The starting design is a 77-residue helical minibinder against arsenate reductase from Pseudomonadota. It sits with two loops and the acidic start of its fourth helix against a target surface rich in arginine and threonine.

Target sequence: MLPTLNGIKTCDTCRKAAKALEAAGRAHRVRDLRDDALKAEEAGAWLDQIGADRLVNRRSTTWRNLGEADRAVVEAAIAGTGDRAALAALLAREPTLIKRPVFTDEDGRVVALGFDPPAKAALGI

Starting binder: NKYLAFFEGYSKEEAREMLELMIEEAKGKLTDESAKKLMDIFNEKFDPNIDDEDRRELKSIFEGVTADELRELIKEL

Predicted complex (target, then binder):
Amino acid sequence: MLPTLNGIKTCDTCRKAAKALEAAGRAHRVRDLRDDALKAEEAGAWLDQIGADRLVNRRSTTWRNLGEADRAVVEAAIAGTGDRAALAALLAREPTLIKRPVFTDEDGRVVALGFDPPAKAALGI
Amino acid sequence: NKYLAFFEGYSKEEAREMLELMIEEAKGKLTDESAKKLMDIFNEKFDPNIDDEDRRELKSIFEGVTADELRELIKEL
């Protein structure tokens, strides 16, 4: 399995993950979400696999600066009452809301999120 | 309170620990050098999934805040 590291170039966790994969000799691809934008249907697929609570980074400056309407979209999705398409569109246009990195396989399935011990185990490192 | 809003995504225990680390590094008040060291410590302990914008926000909100002001923030948690 050849994982893609979906992240942000300036994100510390993404840099640590890439460096660890290189040191372990683990073949991988790197995708910067600001350069190679996430499509809304991709974001929707990630939401289906992970859920809004795990996928949205509420510790970020982007979260704190969200307008009232966008914040409500996220909160409703976490509560299970929201419009999935609205949240998917929001994540596509504001990729810094996404918990990083998201590791995907060749079919685009999420295989790991972040770079904690469970994520490392899923990546074979 | 804009200072406490910064900690919205953190537990009360995490926020307290972060504020205590800030107090320890301030030695009077927070400086540019303190902020750089604090960001390294926060990345190690809390893995906040941050980028350059988050680093700038921490500095902008807390630059010049005194240790006494930080102690008052802990009481408000």

All structures and changes in binding described here are computed, and none has been measured.

The first design makes N49R. The binder's Asn49, in a loop, lies against target Lys99 and Arg100 and hydrogen-bonds with the latter. Introducing N49R is predicted to decrease affinity. No reliable pose emerges, but a long, positive side chain probably suits these basic neighbours poorly.

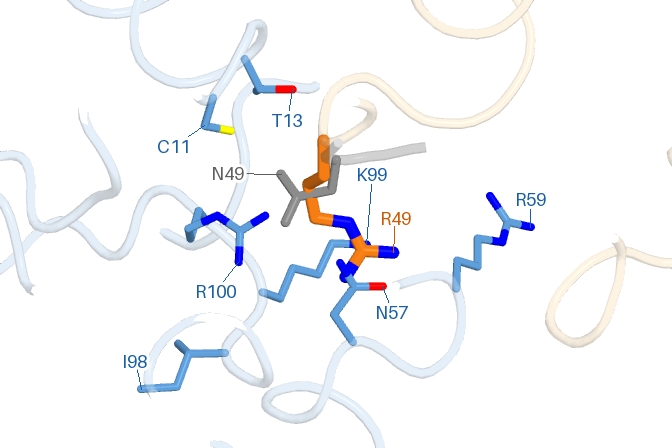
N49R overlaid on the earlier pose near target Lys99 and Arg100, with the old side chain gray, the new one orange and target residues blue. In every panel, a dashed line is a polar contact in that particular model; a bond that most other predictions lack is treated as absent in the text.

Next is F6K+E57L. Phe6, in binder helix 1, rests against target Arg64, while Glu57, in helix 4, forms a salt bridge with that arginine and a hydrogen bond with target Thr61. The pair is predicted to render the binder far less potent. Its placement is uncertain, though removing an acid and adding a lysine near Arg64 could turn attraction into repulsion.

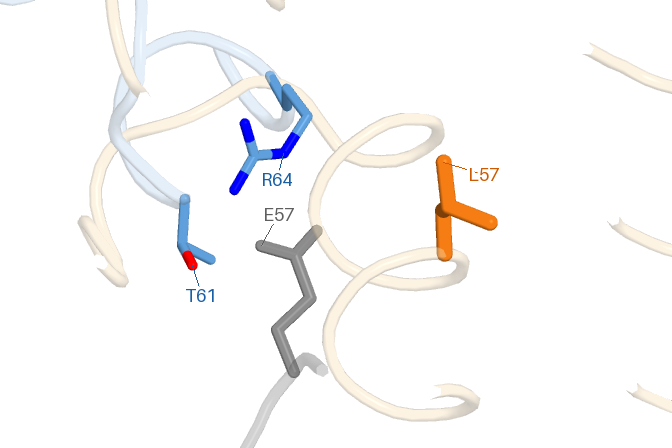
E57L overlaid on the earlier pose, with target Thr61 and Arg64.

F6W+Y10Q+D54S alters the binder's Phe6 beside target Arg64, its loop residue Tyr10 against target Arg59, and its helix 4 Asp54, which hydrogen-bonds to target Thr61. The modelled outcome is a greatly destabilized complex. There is no dependable pose, and with three contacts altered together, the blame can't be assigned.

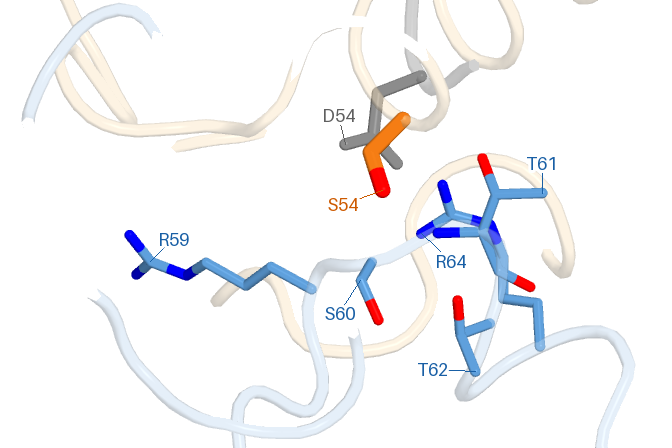
D54S overlaid on the earlier pose, near target Ser60 and Thr61.

F6V+I50F+R55F replaces Phe6 and two binder residues that meet target Asp12: Ile50 through a backbone hydrogen bond, Arg55 through a salt bridge. These changes do not appreciably alter predicted affinity, so the starting design stays. Val6 only grazes target Arg64, Phe50 keeps the backbone bond, and Phe55 makes no lasting contact. The losses may be offset by a new salt bridge from binder Glu53 to target Arg34, and by removing a positive charge near target Arg15.

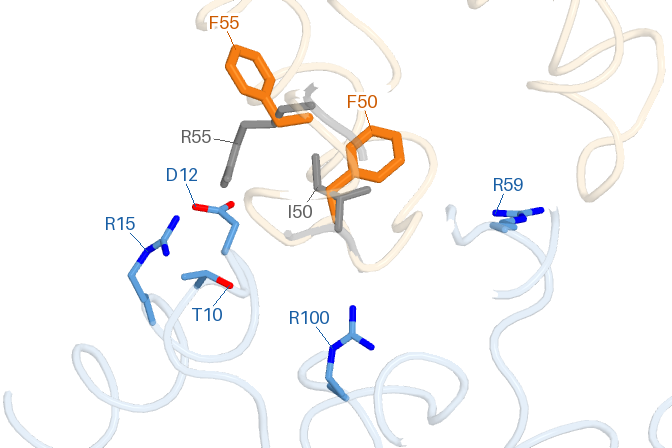
I50F+R55F, with target Thr10, Asp12 and Arg15.

In F6E+N49W+D52F, the outgoing binder residues touch target Arg64, the Lys99/Arg100 pair and Thr10, respectively. Given these changes, the binder is expected to bind much worse. It can't be placed with confidence; tryptophan may be too bulky for the loop, but that change isn't isolated.

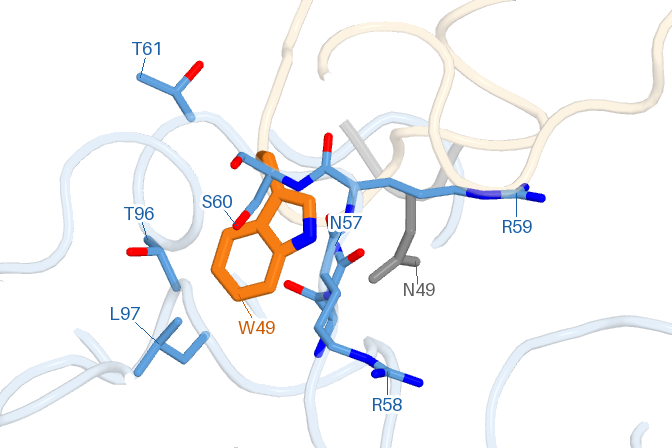
N49W overlaid on the earlier pose, near target Asn57 and Arg59.

L19I+E25R+D47N changes two helix 2 residues with no steady target contact, plus the loop's Asp47, which brushes target Arg59. With these installed, the design is predicted to be a superior binder, and it becomes the best design so far. Asn47 lightly touches target Asn57 and Arg59. Binder Asp52 gains a hydrogen bond to target Thr10 and a salt bridge to Arg34, binder Glu53 gains a hydrogen bond to target Thr62, and binder Asp51 stops resting on Thr10. Helix 4 may be seating better, though which change causes that is unclear.

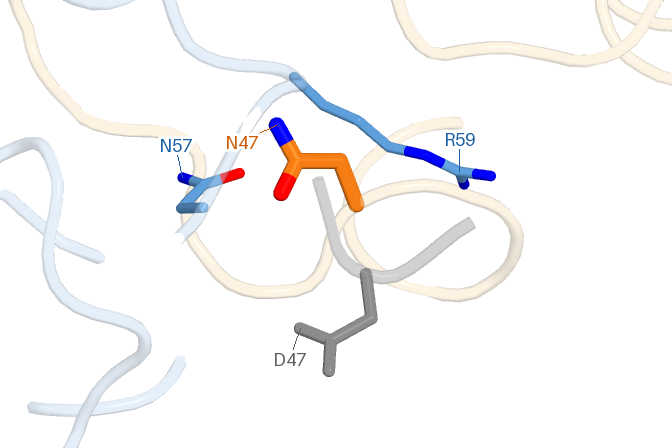
D47N near target Asn57 and Arg59, with the old binder overlaid on the new pose.

On that background, Y10F+N47D+D54E removes the hydroxyl from the ring touching target Arg59, reverts nearby Asn47, and lengthens the acid bonded to target Thr61. Introducing them sharply decreases computed affinity. Without a trustworthy pose, the contacts can't explain why such conservative changes cost so much.

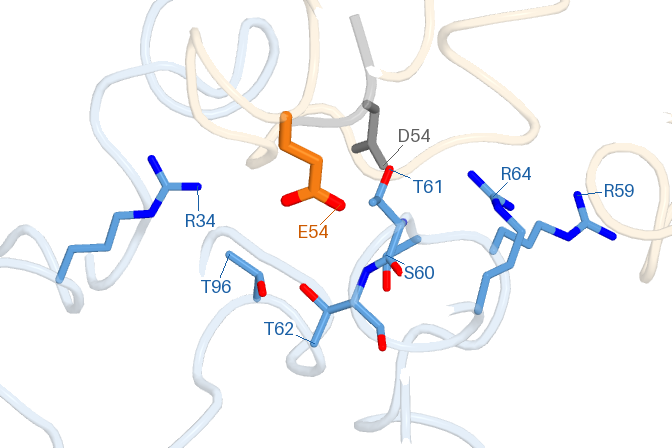
D54E overlaid on the earlier pose, near target Ser60, Thr61 and Thr62.

N49D puts an acid in place of the amide beside target Lys99 and Arg100. In the prediction it renders the binder neither more nor less potent, and it isn't kept. Asp49 preserves the hydrogen bonds with Arg100 and adds one to target Asn57. Keeping asparagine's size and shape seems to matter more here than gaining a negative charge.

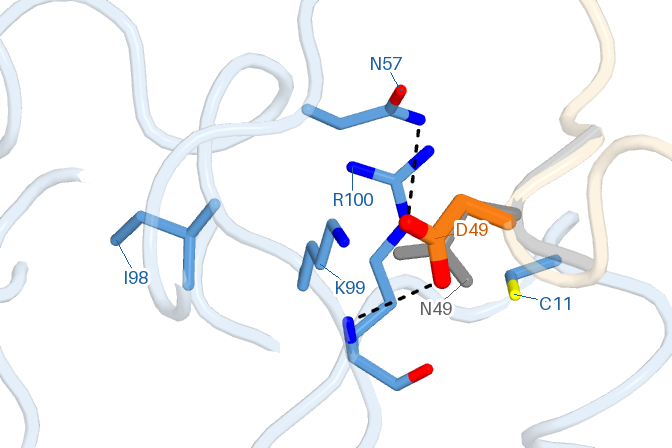
N49D, with target Asn57, Lys99 and Arg100.

R25Y+E57M replaces the binder's non-contacting Arg25 and its Glu57, the partner of target Thr61 and Arg64. The computed outcome is a much less stable complex. Met57 still lies against both but forms neither the hydrogen bond nor the salt bridge, and the bonds recently gained by binder Asp52 and Glu53 disappear. The missing carboxylate is the likelier cause, although R25Y may contribute.

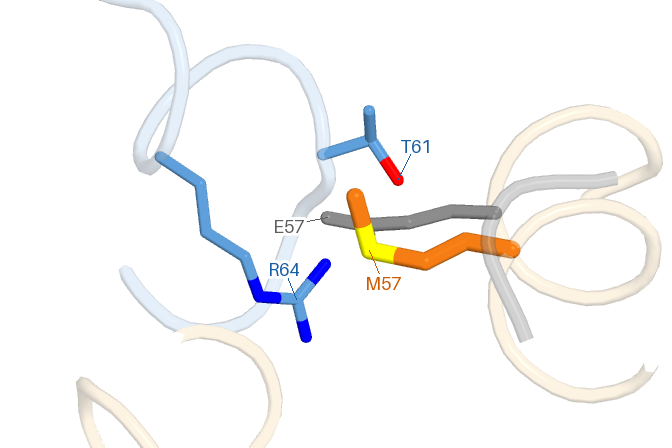
E57M, with target Thr61 and Arg64.

E14D+D52L shortens the helix 2 acid that pairs with target Arg59 and removes the helix 4 acid that holds target Thr10 and Arg34. This combination greatly decreases predicted affinity. No convincing pose results, plausibly because two salt bridges are disturbed at once.

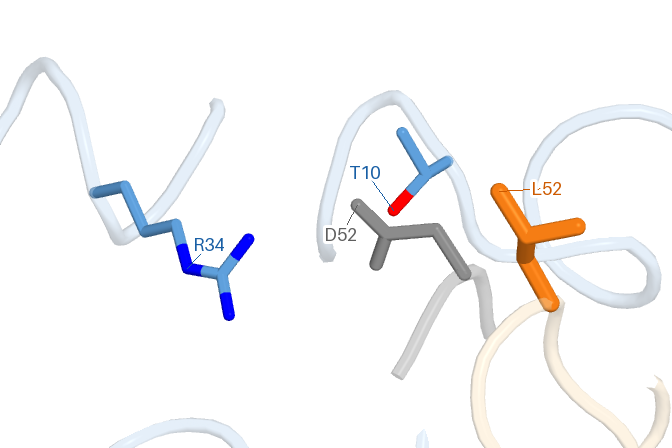
D52L, with target Thr10 and Arg34.

D54E now comes alone, replacing the aspartate that hydrogen-bonds to both the backbone and side chain of target Thr61. Given D54E, the binder is expected to bind about the same, so Asp54 stays. Glu54 keeps both bonds, touches target Ser60 and reaches Arg100 for a salt bridge, with no net benefit. The loss with Y10F+N47D+D54E therefore probably came from the other changes or from the combination.

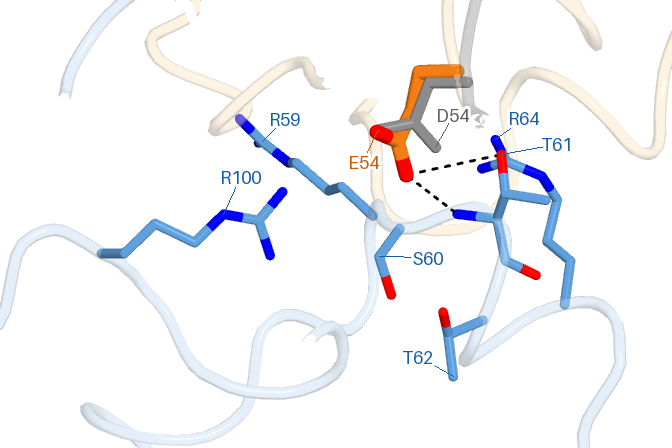
D54E, with target Ser60, Thr61 and Arg100.

N49D+D54E+E57M changes the binder residues facing target Lys99/Arg100, Thr61 and Arg64. With all three installed, the design is modelled as a far inferior binder, with no reliable pose. The first two were each tolerated alone, so suspicion again falls on E57M, though the changes could also interfere with each other.

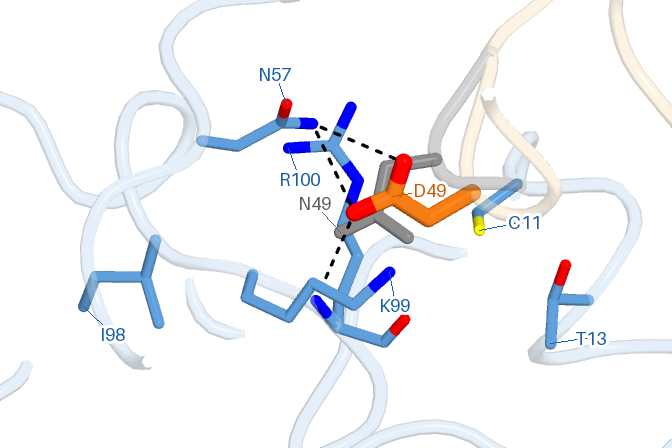
N49D within the triple change, near target Asn57, Lys99 and Arg100.

Y10E swaps the binder ring lying against target Arg59 for an acid. Introducing it causes a large drop in predicted affinity. The pose is uncertain, but I infer that this arginine favors a flat aromatic partner here, which offers packing and possibly a cation–π interaction. Binder Glu14 already supplies a countercharge.

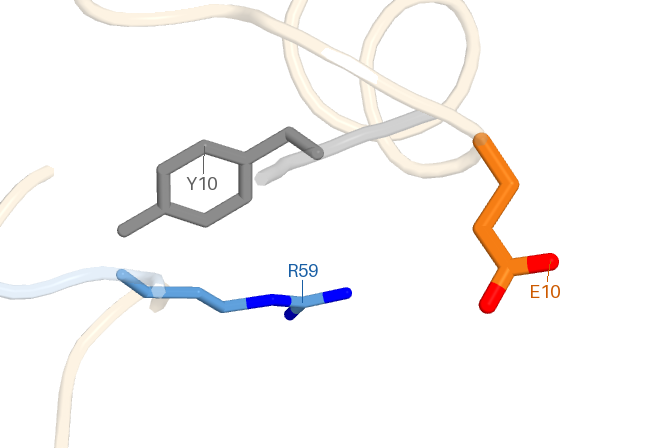
Y10E overlaid on the earlier pose, with target Arg59.

I61V trims one carbon from the binder's Ile61, a helix 4 residue with no persistent target contact. It renders the binder more potent in the prediction and is carried forward. Val61 doesn't engage the target either, so contacts don't explain the gain; a small adjustment in helix packing is one possibility.

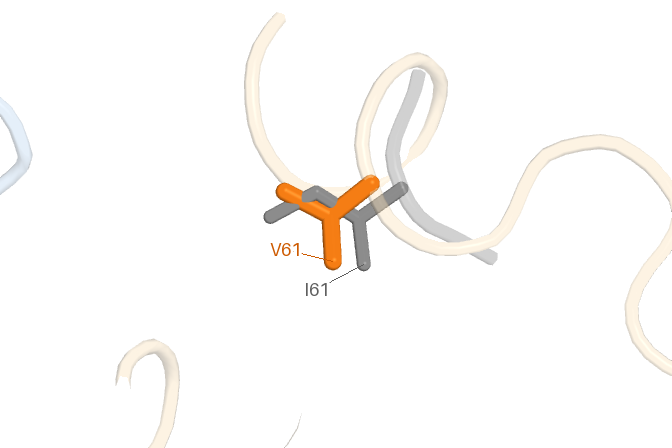
I61V, with no target residue close enough to be drawn.

Y3K+E57D changes Tyr3, a helix 1 residue that doesn't engage the target, and shortens the acid bonded to target Thr61 and Arg64. The predicted outcome is a more stable complex, making this the best design so far. Lys3 has no steady contact. Asp57 keeps the Arg64 salt bridge and still touches Thr61, although both it and binder Glu53 lose a hydrogen bond to that threonine. This suggests that the charge matters more than the hydrogen bond, but neither change can take the credit alone.

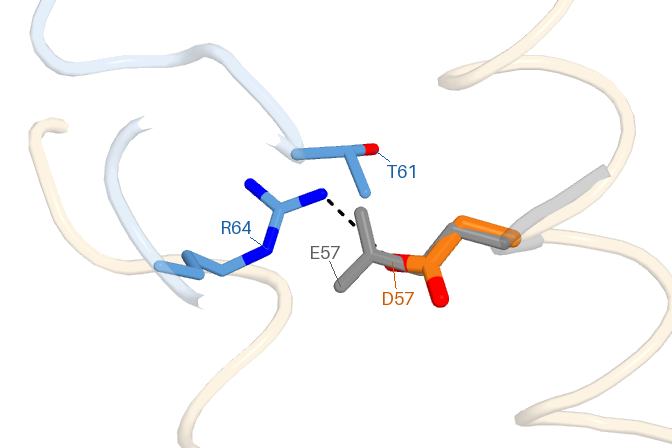
E57D, with target Thr61 and Arg64.

Y10R+N47Q+D54S replaces the binder's ring on target Arg59, its amide near target Asn57 and Arg59, and its acid on target Thr61. Together, these changes steeply decrease computed affinity. No firm pose is available, but setting arginine against arginine and losing the Asp54 carboxylate are both plausible costs.

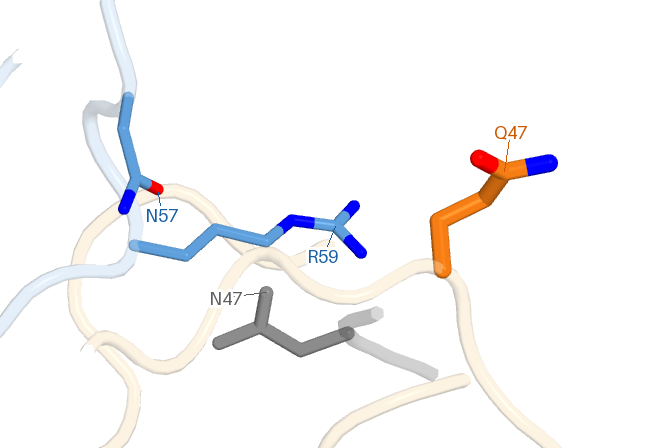
N47Q overlaid on the earlier pose, with target Asn57 and Arg59.

The best design overall carries Y3K+L19I+E25R+D47N+E57D+I61V. It is predicted to bind far better than the start, with a confidently modelled interface.

Final binder: NKKLAFFEGYSKEEAREMIELMIERAKGKLTDESAKKLMDIFNEKFNPNIDDEDRRDLKSVFEGVTADELRELIKEL

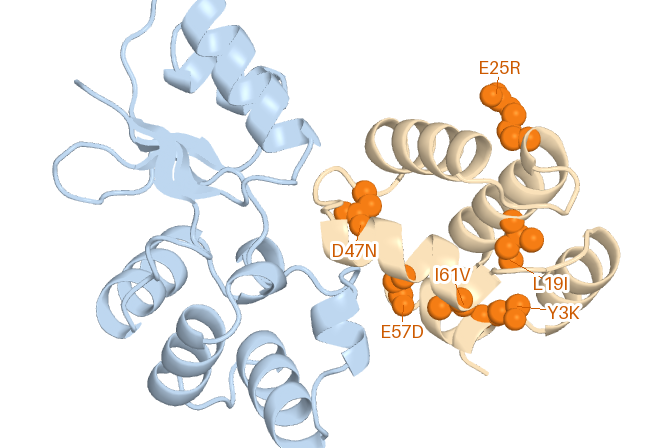
The final complex, with the target pale blue, the binder pale orange and side chains that differ from the start as orange spheres.

For this target, the predictions favor an acidic face that meets its arginines and hydrogen-bonds to its threonines. In the final model, binder Asp51, Asp52 and Glu53 all pair with target Arg34, and also reach target Arg100, Thr10 and Thr62, respectively. Binder Asp54 holds target Thr61, where glutamate also serves. Binder position 57 favors an acid for target Arg64, and binder Glu8 pairs with target Arg71.

Around target Arg59, the favored arrangement is binder Tyr10 and Glu14, supported by backbone hydrogen bonds from binder Gly9 and Phe46. Binder position 49 suits a compact asparagine or aspartate beside target Lys99 and Arg100. Positions 6, 50 and 55 of the binder look more forgiving, and small changes outside the contact surface, such as I61V, are worth exploring.

The predictions argue against arginine at binder position 49 and glutamate at 10. On the weaker evidence of combined changes, they also disfavor trading the binder's acids at 52, 54 or 57 for uncharged side chains.